Engineer: The target is a DUF6876 domain-containing protein from Chryseobacterium, possibly just one domain of it: MTKRIKRRNSANELYDNYTFPQKLIQYRNGIHITEGIYDIVHNENFSQIIDIICRHKKNFEVEIWKFSRQHENRFTLMASNTLNIPFLKLENIEADFYFDDLILIKKNRLICLPIEENLY

The starting design is a 94-residue minibinder: YERRRRRRRRRRFLRRLERYARRLERALEDDDDDDDDVEDALELLFHYLRRFANDPDADPAALLAVARRILRLARRNPRAQAFLREFIAEVERQ

Computed backbone of the complex, before any changes:
């Protein structure tokens, strides 16, 4: 086995120790965030992206938000329902983000990591 | 309230750093000549050390403890040693 793995894996793989419910954190626009999202905002300077998600109008009861690297420091933010029907795609977002991607879930006025979805 | 939340985030972050240091330790114990796992673990640790050092709420003593542990583990990696010695010196000057 000689495949070289770059540090640019999914952030979901490394933000994986959120297995117990915690007090939710009020963020903005009536939206709450989990401890996992709070950590990502502060550890990875991710508030720009969370702010976009918070300001966007609700399109579905459960929304899948995917932040993915296009190249270098440019990213795509894509949002869909649980059947992968897209309702938003923003390209060429400049961000200082180490990982190649991050998937977030928005439902019930909460933004959380996929691993946190069934805790709340 | 806010102070408690910041302390919890710092504790989770330190536990994450220690978990990654253990991952590095396991990669170094592997007798495989492929160094990709060691390099990946070191790059991940350096990413978080830099982020934590720039956090105004960071605990310098905790950072130094983790950095010194990684320095011992990386005793055969001159690039890692150079980075960690400079990192430790910088944190100590603050």

How does it sit?

Analyst: All structures and binding outcomes here are computed, not measured. On the binder's first helix, R8, R12 and R19 form salt bridges with an acidic stretch of target surface (E35, D39, D16), while R5 and R9 lie against target Y38. On the second helix, H47, Y48 and R51 meet target E44 and the D96 to F99 loop, and D36 pairs with target R4.

Engineer: With that as the parent sequence, would a D55F candidate outcompete it?

Analyst: No, it is predicted to lose. Binder D55 sits in a loop without lasting target contact, and the candidate cannot be placed reliably on the target, so contacts don't explain the loss.

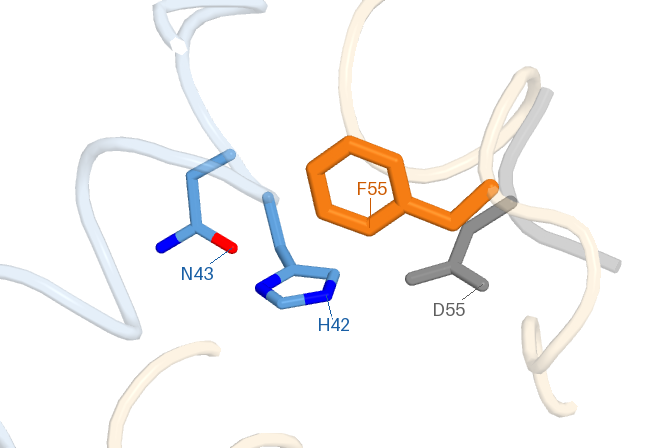
D55F is shown near target H42 and N43, with the old side chain gray, the new one orange and target residues blue. Each close-up shows one of several predicted models, with close polar atoms joined by dashes; the text counts only contacts that most of the models share.

Engineer: Can I order D40W without worrying about losing binding?

Analyst: No, predicted binding drops. Binder D40, on the second helix, only grazes target R7. No dependable complex emerges with tryptophan, but an acid may suit that positive neighbor better than a bulky ring.

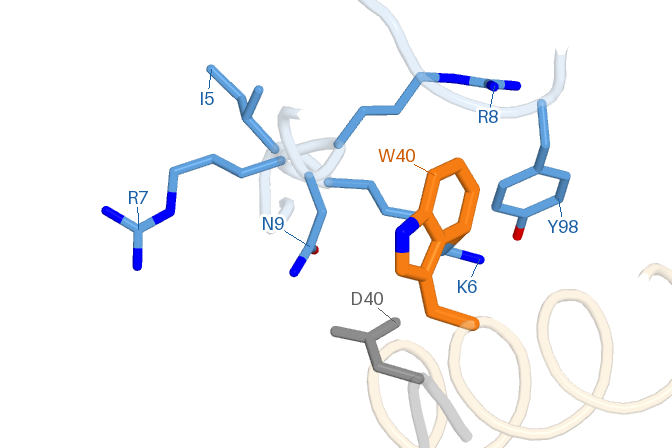
D40W is shown with target K6, R7, R8 and Y98.

Engineer: Does L44M with N77R compromise recognition of the target?

Analyst: Yes, modelled recognition suffers. Binder L44, on the second helix, rests against target L14, while loop residue N77 has no stable partner. The candidate's placement is uncertain, and either change could be responsible.

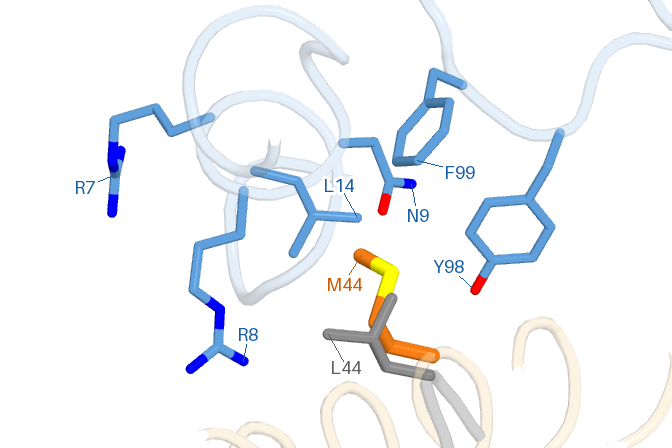
L44M is shown with target L14, Y98 and F99.

Engineer: What happens to affinity with R12K and D36Q?

Analyst: Predicted affinity falls. Binder R12 bridges target E35 and D39, and binder D36 pairs with target R4. The new contacts are unresolved, but lysine may span two acids less well, and glutamine lacks the charge for a salt bridge.

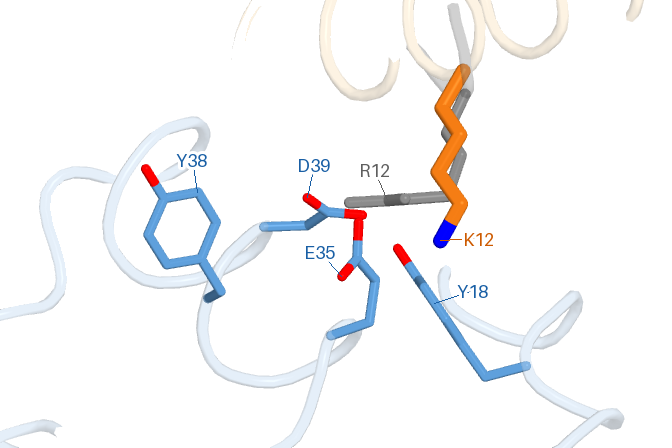
R12K is shown with target Y18, E35, Y38 and D39.

Engineer: Do R8K and R51G weaken or strengthen the grip?

Analyst: They are predicted to weaken it, leaving no clear binding mode. Binder R8 pairs with target E35, and binder R51 holds target D96 by both side chain and backbone. Glycine removes that reach and may loosen the second helix, though the lysine could also contribute.

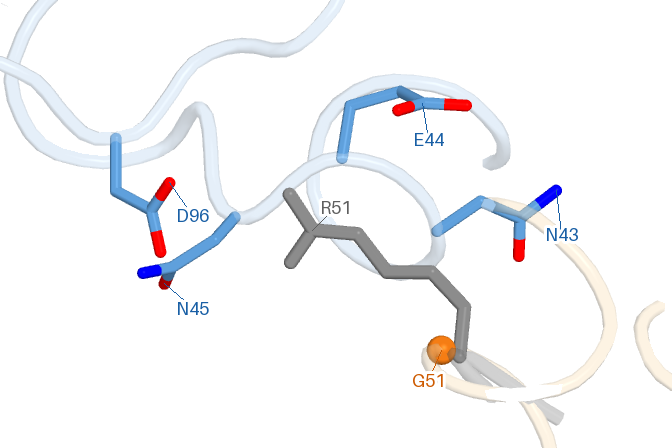
R51G is shown with target N43, E44 and D96.

Engineer: Would a candidate with R6Y and R16V outcompete the parent sequence?

Analyst: No, it is expected to lose. On the first helix, R6 skims target Y38, while R16 lies against target Y15 and hydrogen-bonds to Y18. Valine cannot make that bond and is a poor helix former, but without a trustworthy complex the cause stays open.

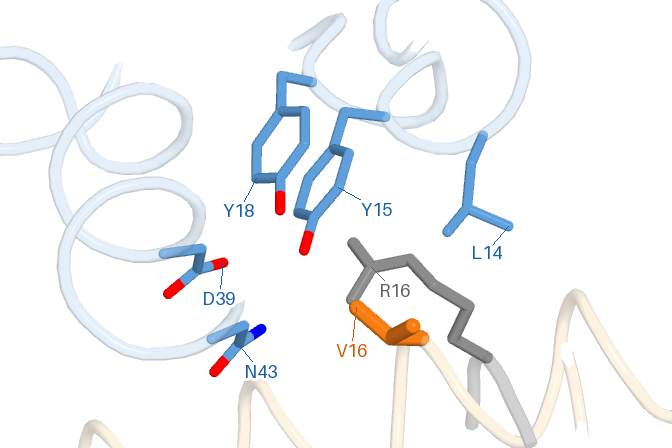
R16V is shown with target L14, Y15 and Y18.

Engineer: Can I safely order R19K with L44E?

Analyst: No, binding is predicted to drop, and the new arrangement is unclear. Lysine might weaken binder R19's salt bridge to target D16, while glutamate puts a charge where binder L44 meets the hydrophobic target L14.

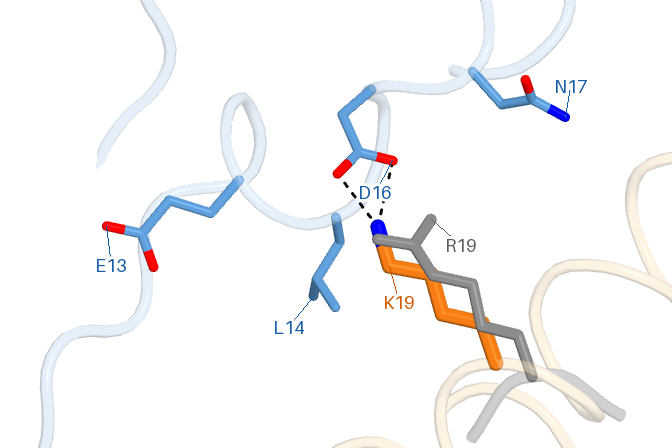
R19K is shown with target E13, L14, D16 and N17.

Engineer: Do R5M and D34Y compromise recognition?

Analyst: Yes, predicted recognition worsens, with no settled fit. Binder R5 lies across target I25 and Y38, while loop residue D34 has no persistent contact. Losing a positive charge near the acidic surface may matter, but neither change is isolated.

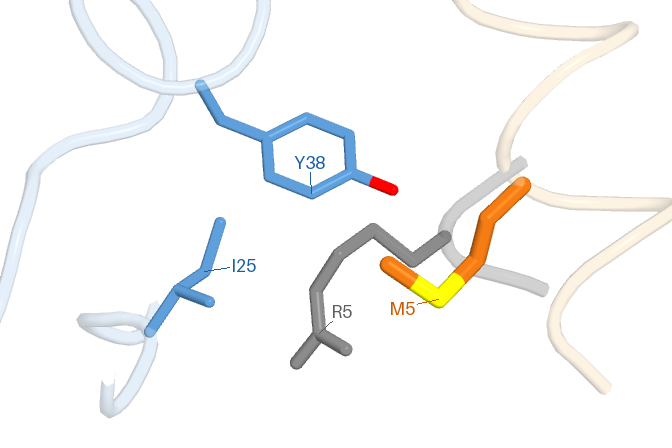
R5M is shown with target I25 and Y38.

Engineer: What happens to affinity with R9H and R51Q?

Analyst: Computed affinity falls. Binder R9 stretches along target Y38, D39 and H42 and hydrogen-bonds to N43, while binder R51 pairs with target D96. The replacements cannot be positioned reliably, but both give up length and charge, which may explain it.

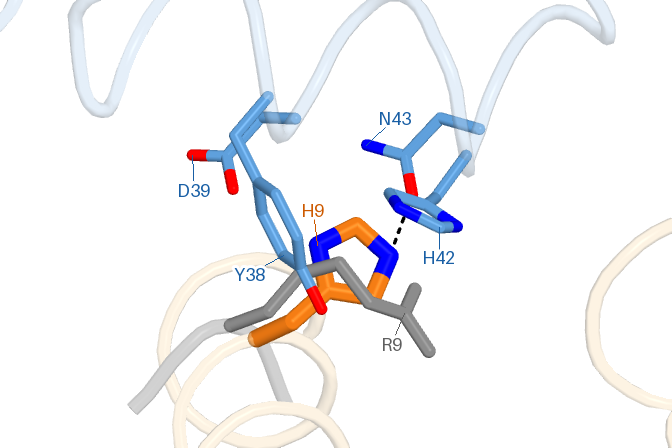
R9H is shown with target Y38, D39, H42 and N43.

Engineer: Do R9Y and E43R loosen or tighten the grip?

Analyst: They loosen the predicted grip and leave the geometry uncertain. Tyrosine may not reproduce binder R9's contacts. Binder E43, on the second helix, brushes target R4 and Y98, so arginine there could meet charge repulsion.

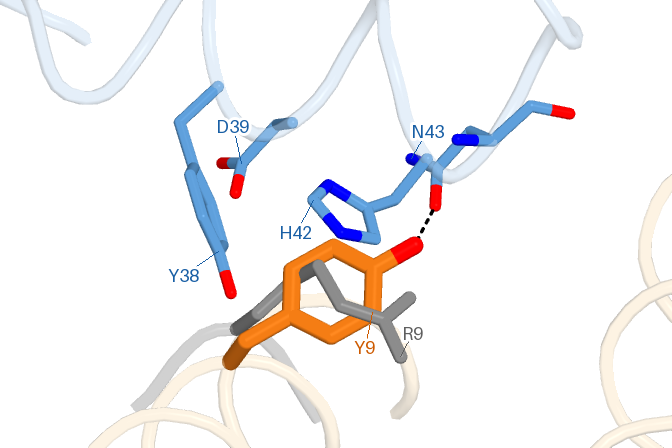
R9Y is shown with target Y38, D39, H42 and N43.

Engineer: Would E43D outcompete the parent sequence?

Analyst: Yes, it is predicted to win. Where glutamate makes only glancing contact, binder D43 forms a salt bridge with target R4. Binder D36 loses its own bridge to that arginine, but E39 settles against it, and binder D37 and D40 gain bridges to target R7. The shorter acid may let this stretch of helix fit the basic loop more closely. E43D joins the parent sequence.

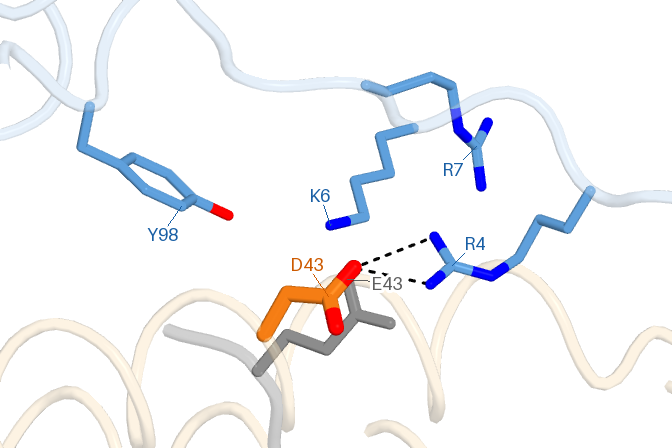
E43D is shown with target R4, K6, R7 and Y98.

Engineer: Can I order R12H on top of that without losing binding?

Analyst: No, predicted binding drops sharply, and no reliable complex remains. Histidine is shorter and mostly neutral, so it probably cannot replace binder R12's bridges to target E35 and D39. The earlier lysine candidate also fits a need for arginine's long, forked side chain, although it carries a second change.

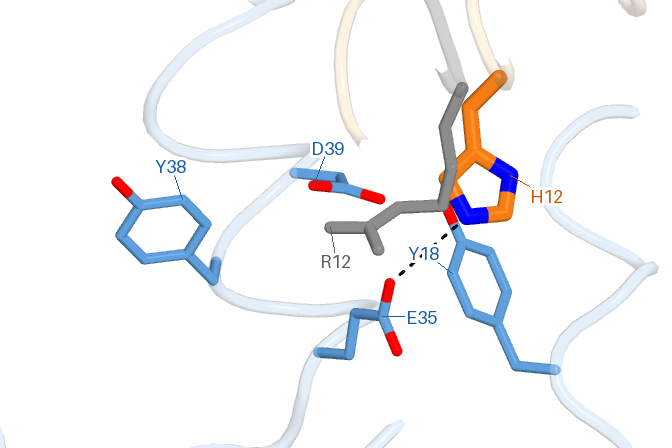
R12H is shown with target Y18, E35, Y38 and D39.

Engineer: Do R15Q and H47F compromise recognition?

Analyst: No, modelled recognition improves. On the first helix, R15 has no regular partner, and Q15 just reaches target N17. Binder H47 hydrogen-bonds to target E44 and touches Y98; F47 gives up the bond and lies against target D96 and Y98, which may prefer a nonpolar ring.

Elsewhere, binder R5, D36 and D43 gain salt bridges to target E35, R4 and K6, respectively. Binder R16 and L44 lose contacts with target L14, and binder E39 leaves target R4. Neither change can be credited alone, and both carry forward.

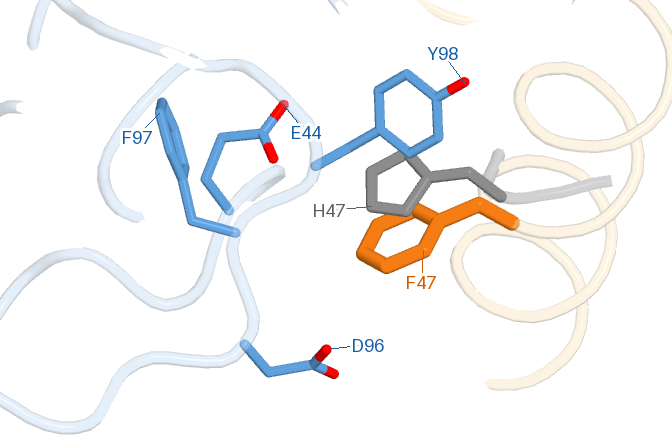
H47F is shown with target E44, D96, F97 and Y98.

Engineer: What happens to affinity when R16F and L44M are introduced?

Analyst: Predicted affinity rises substantially. Binder position 16 trades contact with target Y15 and a hydrogen bond to Y18 for hydrophobic contact with target L14. Binder M44 rests on target Y98 and F99, as leucine does in the parent sequence. Covering target L14 may help, as may methionine's flexibility, but their shares are unknown. L44M also appears in an earlier losing candidate, so it is no guarantee of a gain. Both changes enter the parent sequence.

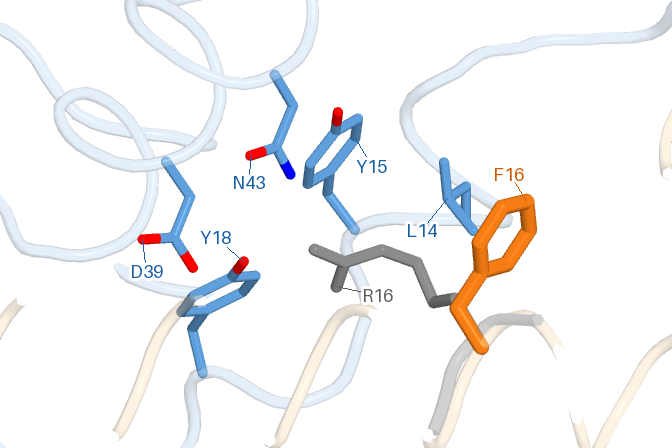
R16F is shown with target L14, Y15 and Y18.

Engineer: Do D33A and Y48H weaken or strengthen the grip?

Analyst: They weaken the modelled grip. Binder loop position 33 has no lasting contact either way. Binder H48 keeps tyrosine's hydrogen bond to target E44 and contact with Y98 and F99, but no longer nestles against E44, so the smaller ring may fill the site less well.

Binder D34 gains a bridge to target R7, and binder M44 a backbone hydrogen bond to target Y98. However, binder R12, D43 and F47 lose contacts with target Y18, R4 and D96, respectively. Neither change is kept.

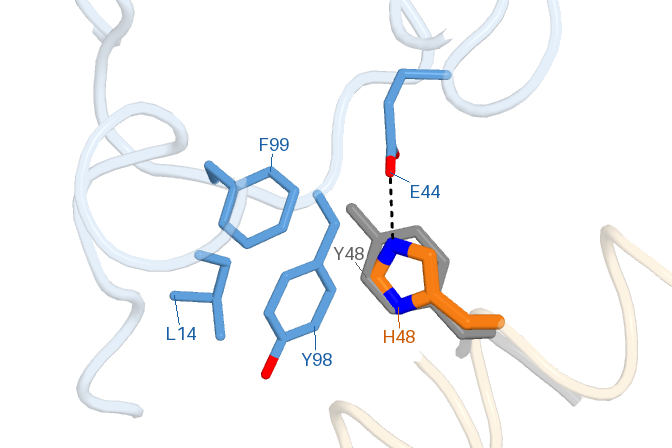
Y48H is shown with target L14, E44, Y98 and F99.

Engineer: Would R9S with F47Y outcompete the parent sequence?

Analyst: No, it is predicted to lose. Binder S9 hydrogen-bonds to target D39 and N43 and still touches Y38, but lacks arginine's broad packing. Binder Y47 keeps target Y98 while losing D96 and F97. Binder R6 and R10 pick up target H42, and binder R12 loses target Y18. The new hydrogen bonds may not repay the lost packing, and the parent sequence stands.

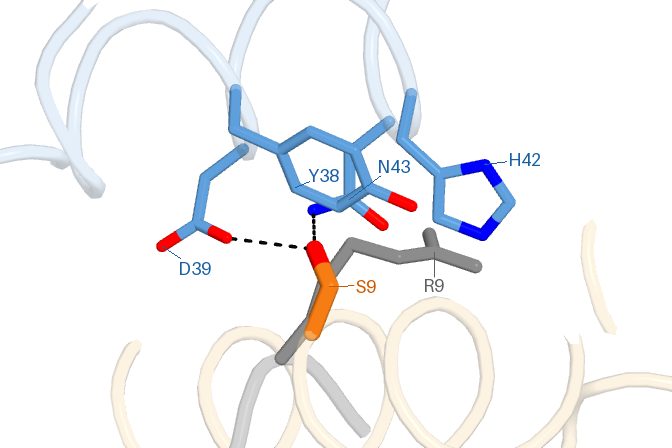
R9S is shown with target Y38, D39, H42 and N43.

Engineer: Which design is best overall?

Analyst: The one carrying R15Q, R16F, E43D, L44M and H47F has a confidently modelled interface and is predicted to bind far better than the start: YERRRRRRRRRRFLQFLERYARRLERALEDDDDDDDDVEDALDMLFFYLRRFANDPDADPAALLAVARRILRLARRNPRAQAFLREFIAEVERQ

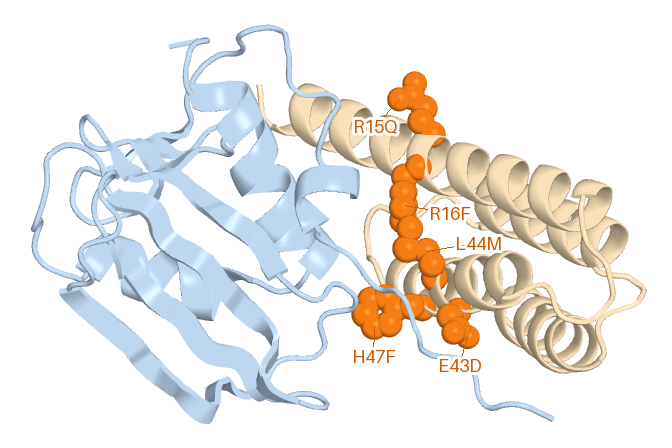
The final complex is shown with the target pale blue, the binder pale orange and side chains that differ from the start as orange spheres.

Engineer: What does this target want from a binder?

Analyst: The predictions favor arginines at binder positions 5, 8, 9, 12 and 19, facing the target's E35 to N43 stretch and D16, plus binder R51 between target E44 and D96. The evidence is clearest for R12. They also favor acids at binder positions 37, 40 and 43 opposite target R4 and R7, with aspartate over glutamate at 43.

For packing, they favor binder F16 and Y20 on target L14, and binder M44, F47 and Y48 around target Y98, though that support comes from contacts and paired changes. They argue against shortening the interface arginines, replacing the acids facing the basic loop with bulky or positive residues, and trading broad packing for smaller or more polar side chains.